# Fitting a nanobody to a HigA antidote protein

The binder covers a largely helical surface where oily side chains lie among charged ones. This surface belongs to the target, a HigA family addiction module antidote protein from Bacteroidota.

Target sequence: MSKAKKTADEMIPGDLIHPGEILADELAARKMTQQALADEMQMSKSEISLLVNGHRNITPVLAVGLENVLGIDAEFWMNLQIRHDIDKVRKKMQNAIDKANISTDRKQKLKRLTA

Starting nanobody: EVQLVESGGGLVQAGDSLRLSCTASGRPRRGNEMAWFRQAPGKEREFVSVINTIFRETDYADSVRGRFSISADSAKNTVYLQMNSLKPEDTAVYYCAVADQARSYLDRNEEAYAHWGQGTQVTVSS

Co-folded model of the target and the binder:
């Protein structure tokens, strides 16, 4: 079944973006190692690795720490985490609809209502 | 350093469609907003459209809303501007621009953009 078409100004098709991906990209751009970031934040490298790999959420404390070390606003990090958490819920709802034993037309209707 | 290359401009008839591309080279991770601006002969450069590639939000100037659409291909570091139902008043040099830092909001002001392409000419004949 093909996807319903939407105008680009109303939606952007997108993958779930983990805050850790953005952090990894920023470290690479600065040529900064995870160990260097850990040292600056007074954390272990393993804690930074969990954050970068998306296995640890960005909390307000971590967001302020990242602002202090990287100069990127804590609000940016918190908004990134919030968007990720919301998108994760939306994808979970879409997946549950896909697995339901109902017609394809009904699945499409439910996806529009829960989008 | 970030370098932006626009392509896809040309001469078309009123009512036609055209798709512009803007490819960023370098490390685009620092900026997450890419915008299109345009400058018609004898006029000031004006905002056309912007996309925030992380928060997946878009905005458009009123004059192009409903006719133009902006999209991104993150794997190619490329932003597209699909221009439908073109009018002679859309004739301009179109510039791609990218923000210097990551943001969680959209900005229409050209002063918010640090890196600019050289532009691509779009001419719409009546």
């Amino acid at each position: 079944m093909s996807k319903a078409k939407k105008t680009a100004d109303e939606m952007i098709p997108g993958d779930l973006i983990h805050p850790g991906e953005i952090l990894a990209d920023e470290l690479a751009a600065r040529k900064m190692t995870q160990q260097a970031l850990a040292d600056e934040m007074q954390m272990s490298k393993s804690e930074i690795s969990l954050l970068v790999n998306g296995h640890r959420n960005i909390t307000p404390v971590l967001a302020v720490g990242l602002e202090n070390v990287l100069g990127i606003d804590a609000e940016f990090w918190m908004n990134l985490q919030i968007r990720h958490d919301i998108d994760k819920v939306r994808k979970k709802m879409q997946n549950a609809i896909d697995k339901a034993n109902i017609s394809t037309d009904r699945k499409q209707k439910l996806k529009r209502l829960t989008a | 350093e970030v370098q932006l290359v626009e392509s896809g401009g040309g001469l078309v008839q009123a009512g036609d469609s055209l798709r512009l591309s803007c490819t960023a080279s370098g490390r685009p991770r620092r900026g997450n907003e890419m915008a299109w601006f345009r400058q018609a002969p004898g006029k000031e450069r004006e905002f056309v459209s912007v996309i925030n590639t992380i928060f997946r939000e878009t905005d458009y100037a009123d004059s192009v809303r409903g006719r133009f659409s902006i999209s991104a291909d993150s794997a190619k570091n490329t932003v597209y501007l699909q221009m439908n139902s073109l009018k002679p008043e859309d004739t301009a040099v179109y510039y791609c621009a990218v923000a210097d830092q990551a943001r969680s909001y959209l900005d229409r002001n050209e002063e918010a953009y640090a890196h600019w392409g050289q532009g691509t000419q779009v001419t719409v004949s009546s």

All structures and binding outcomes here are computed predictions, not laboratory measurements. Numbering runs sequentially along each chain, without an antibody scheme. Substitutions fall in the binder's loops, CDR1, CDR2 and CDR3, and each variant is built on and compared with the baseline, the best design so far.

## The loops across the target's helices

Problem: Is predicted binding preserved, improved or reduced following R to Y at position 29, R to D at 56 and S to F at 104?

Solution: Reduced, so the starting design stays. Originally, binder R29 lies against target D25 and A29, binder R56 touches target I12, and binder S104 hydrogen-bonds to target N79. The variant cannot be placed reliably, so contacts cannot explain the loss.

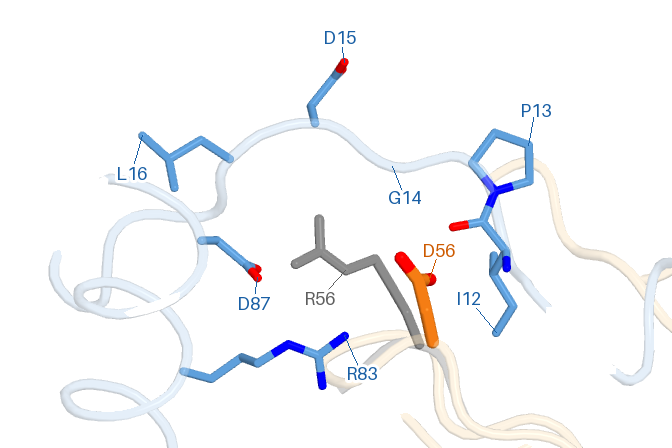
R to D at position 56, overlaid on the earlier pose near target I12, R83 and D87, with the old side chain gray, the new orange and the target blue. Each close-up shows one of several predicted models, with close polar atoms joined by dashes; a bond that most other predictions lack is treated as absent in the text.

Problem: What verdict would you give G to I at position 31?

Solution: Favourable; predicted binding goes up, and this becomes the baseline. Neither residue touches the target steadily, but the binder shifts and its P28 meets target A29. Replacing flexible glycine may restrict the loop's shape.

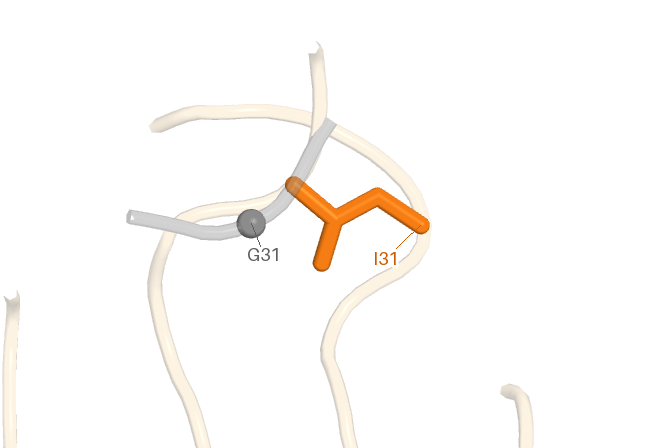
G to I at position 31, with no target residue close enough to draw.

Problem: Which direction does modelled affinity move with N to Y at position 32 and A to P at 102?

Solution: Upward, and both are kept. Where asparagine had no lasting contact, binder Y32 rests on target I22 and hydrogen-bonds to target E26, suiting its ring and hydroxyl. Binder P102 keeps alanine's contact with target F76 and adds E26 and I72. Either substitution could supply the gain.

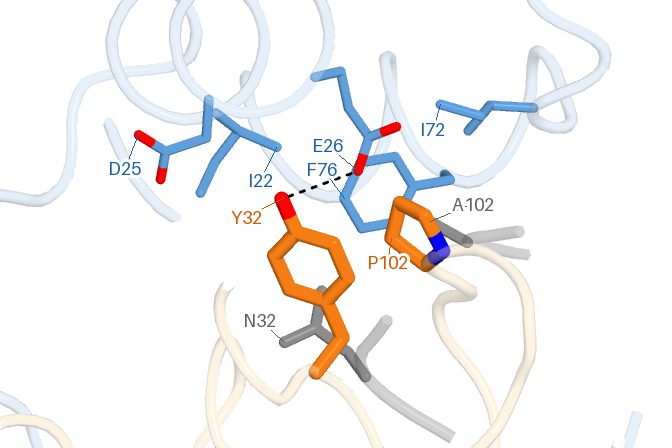
N to Y at position 32 and A to P at 102, beside target I22, E26, I72 and F76.

Problem: Do P to T at position 28, T to V at 53 and S to A at 104 weaken the interaction?

Solution: No, it is predicted to tighten, and all three carry forward. Positions 28 and 53 make no stable contact. Position 104 gives up its hydrogen bond to target N79, stays on F76 and reaches E75. Binder R30 and Y105 gain packing while I54 and P102 lose some, and the credit cannot be divided.

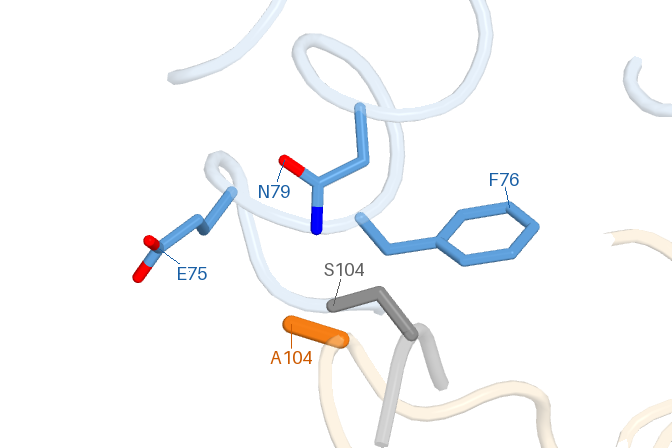
S to A at position 104, beside target E75, F76 and N79.

## The patch around target F76 and its flanks

Problem: Is predicted binding preserved, improved or reduced following F to L at position 55 and R to Y at 108?

Solution: Preserved, and the baseline stands. Leucine covers target F76, N79 and L80 as phenylalanine does, keeping the backbone hydrogen bond to target R83 but not the packing there. Binder I54 gains nonpolar contacts, perhaps compensating. Position 108 has no steady partner either way.

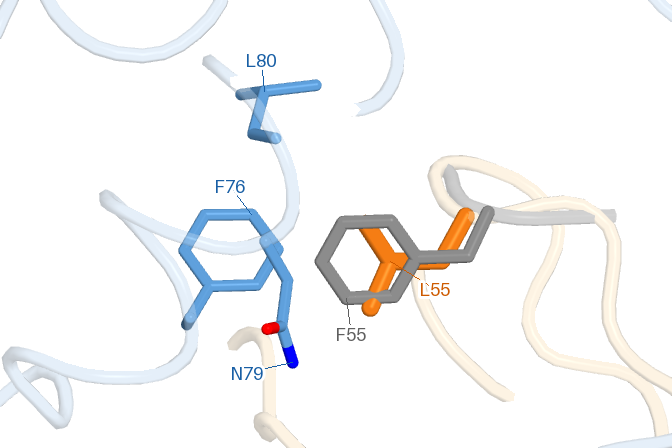
F to L at position 55 near target F76, N79 and L80, with the old binder overlaid on the new pose.

Problem: What verdict would you give R to P at position 29 with F to M at 55?

Solution: Unfavourable; predicted binding falls sharply, and both are dropped. Proline forfeits arginine's salt bridge to target E26, while methionine loses the ring's packing against target L80 and R83. The binder shifts, and a new salt bridge from its R56 to target D87 apparently cannot compensate.

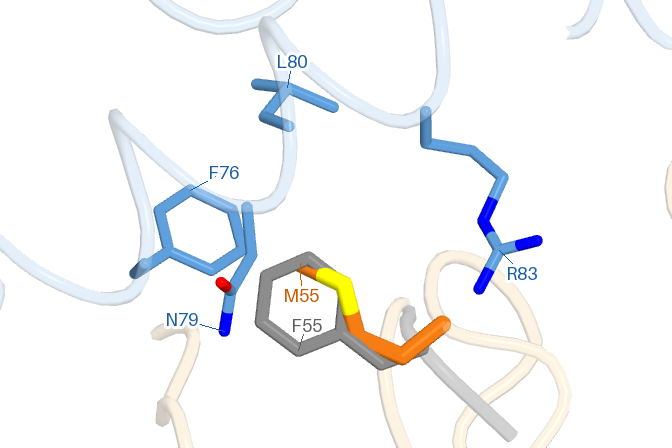
F to M at position 55, beside target F76, N79, L80 and R83.

Problem: Which direction does computed affinity move with Q to L at position 101 and Y to N at 105?

Solution: Nowhere much, so neither is kept. Binder Q101 hydrogen-bonds to target R30 and the G71 backbone, and binder Y105 to target E75. Their replacements only graze the surface, suggesting that these bonds add little here.

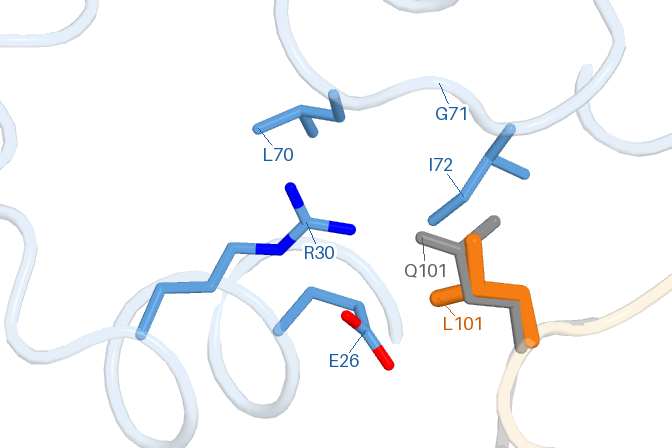
Q to L at position 101, near target E26, R30, G71 and I72.

Problem: Do F to L at position 55 and R to L at 56 weaken the interaction?

Solution: Yes, the modelled interaction weakens, and the baseline remains. Binder L55 again loses packing on target R83. Binder R56 only brushes target D15, whereas L56 lies against target M11 and R83 in a shifted pose. These contacts do not explain the decline.

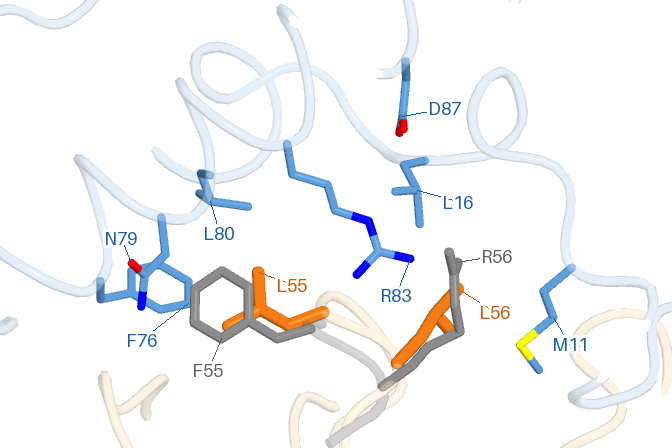
F to L at position 55 and R to L at 56, near target M11, F76, L80 and R83.

Problem: Is predicted binding preserved, improved or reduced following F to L at position 55 and Q to L at 101?

Solution: Greatly reduced, so the pair is discarded. The binder sits differently: its L55 still covers target F76, N79 and L80, but position 101 trades its hydrogen bonds for contact with target A29. Each substitution appears in an earlier neutral variant, so the combination may be what displaces the binder.

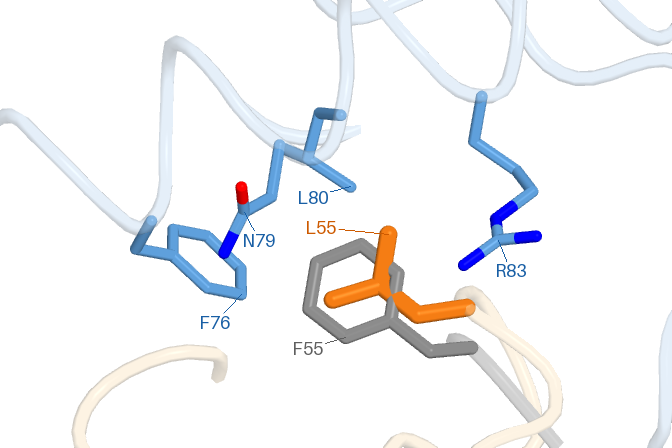
F to L at position 55, beside target F76, N79, L80 and R83.

## The loop bases and binder position 55

Problem: What verdict would you give A to S at position 99 with D to Q at 100?

Solution: Favourable; expected binding rises, giving a new baseline. Neither position holds a steady contact before or after, so the effect is probably indirect. As the pose shifts, binder Y32 reaches target F76, and binder Q101 loses its hydrogen bonds to the target.

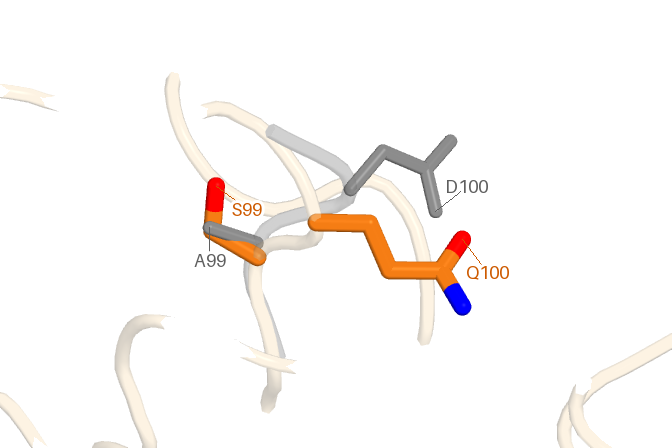
A to S at position 99 and D to Q at 100, with the old binder overlaid on the new pose and no target residue near enough to draw.

Problem: Which direction does predicted affinity move with F to L at position 55 alone?

Solution: It stays about level, and the baseline is unchanged. Both residues touch target F76, N79 and L80 and make a backbone hydrogen bond to R83, so an aromatic ring seems unnecessary. A shift brings CDR1 against target M11 and I12 without evident benefit.

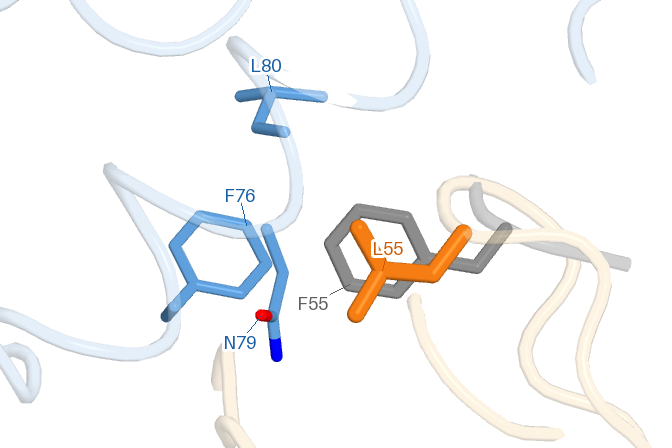
F to L at position 55, beside target F76, N79 and L80.

Problem: Do E to Q at position 33, M to V at 34 and F to L at 55 weaken the interaction?

Solution: No, the computed interaction tightens, and all three join the baseline. Binder L55 keeps phenylalanine's packing but loses the bond to target R83, and a shift brings binder I54 onto target I22. Since leucine alone is neutral, the substitutions at 33 and 34 probably contribute, separately or together, although neither position contacts the target steadily.

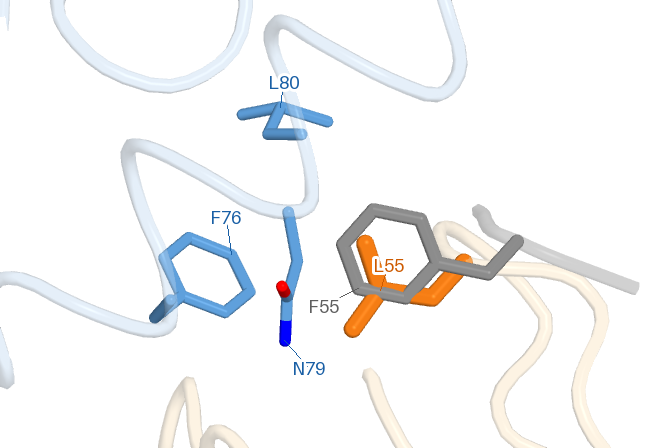
F to L at position 55, with target F76, N79 and L80.

## CDR3 and CDR2 against the helical face

Problem: Is predicted binding preserved, improved or reduced following P to L at position 102 and E to P at 110?

Solution: Reduced, so neither is adopted. Leucine touches target E26, I72 and F76 as proline does, and position 110 remains without a stable contact. However, target E26 loses its salt bridge to binder R29 and its hydrogen bond to binder Y32, possibly through crowding by leucine.

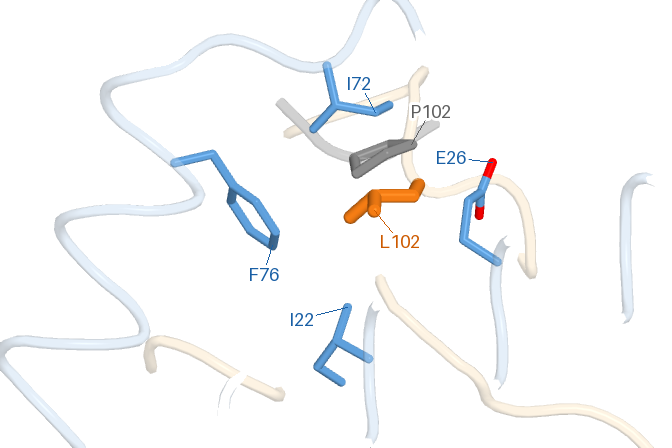
P to L at position 102, beside target I22, E26, I72 and F76.

Problem: What verdict would you give I to N at position 54?

Solution: Unfavourable; modelled binding goes down, and isoleucine stays. Asparagine still touches target I22, but a polar amide probably suits that oily neighbour less well. Binder L55 also loses contact with target F76.

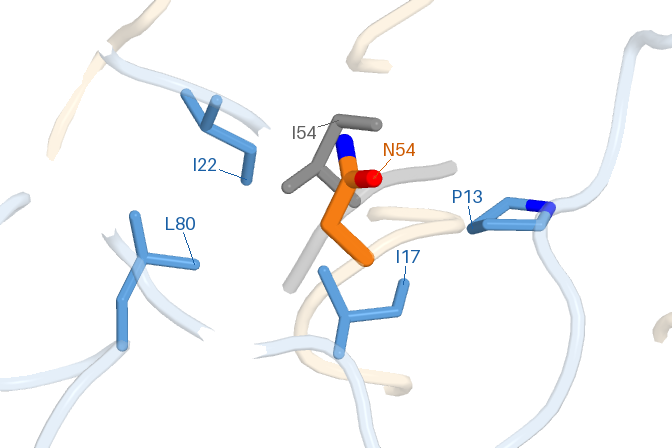
I to N at position 54, among target P13, I17, I22 and L80.

Problem: Which direction does predicted affinity move with I to V at position 54 and P to L at 102?

Solution: Steeply downward, so the baseline holds. Valine stays on target I22 and adds a backbone hydrogen bond to target R83, while leucine adds target W77 to proline's contacts. Yet binder R29 and Y32 again lose their bonds to target E26. That repetition casts suspicion on leucine, though it is never tested alone.

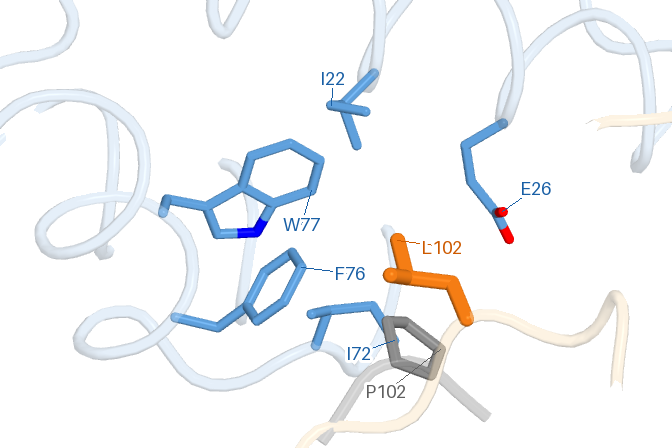
P to L at position 102, beside target E26, I72, F76 and W77.

Problem: Do L to I at position 55 and R to S at 56 weaken the interaction?

Solution: Yes, it is predicted to weaken, and neither is retained. Isoleucine, branched nearer the backbone, leaves target F76, N79 and L80 for R83. Short serine barely reaches target R83 and loses arginine's salt bridge to target D87. Either loss could matter.

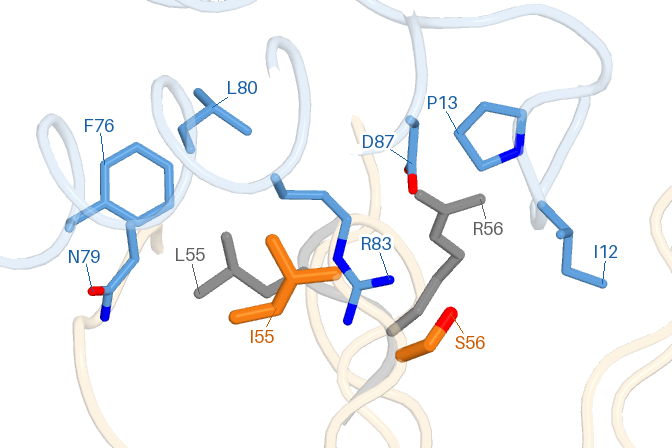
L to I at position 55 and R to S at 56, near target F76, L80, R83 and D87.

## The whole interface

The best design is the baseline completed by the substitutions at positions 33, 34 and 55, and it is predicted to bind far better than the start. It carries T28, I31, Y32, Q33, V34, V53, L55, S99, Q100, P102 and A104.

Final sequence: EVQLVESGGGLVQAGDSLRLSCTASGRTRRIYQVAWFRQAPGKEREFVSVINVILRETDYADSVRGRFSISADSAKNTVYLQMNSLKPEDTAVYYCAVSQQPRAYLDRNEEAYAHWGQGTQVTVSS

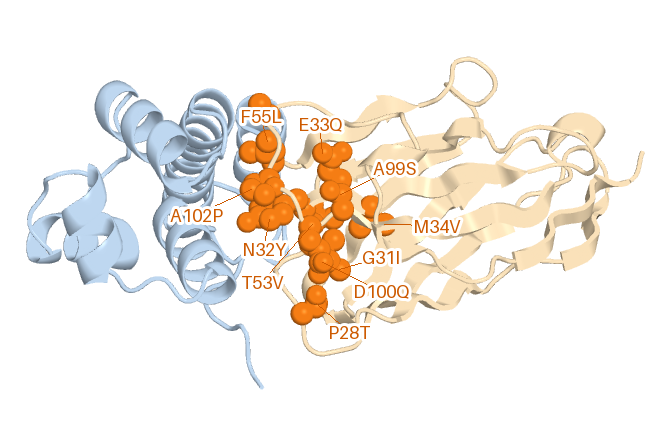
The final complex, with the target pale blue, the binder pale orange and side chains that differ from the start as orange spheres.

The predictions favour covering target I22, I72, F76 and L80 with suitably sized, largely nonpolar side chains. On the binder, that means tyrosine at 32, isoleucine at 54, leucine or phenylalanine at 55, and compact proline and alanine at 102 and 104. Around this patch, the favoured design meets target E26 with binder R29 and Y32, target D25 with binder R30, and target D87 with binder R56. Loop positions without direct contacts also matter, perhaps by setting the pose.

The predictions disfavour asparagine at binder position 54. With less certainty, because the substitutions come in combinations, they also argue against leucine at 102, methionine or isoleucine at 55, paired leucines at 55 and 101, and replacing the arginine at 29 or 56.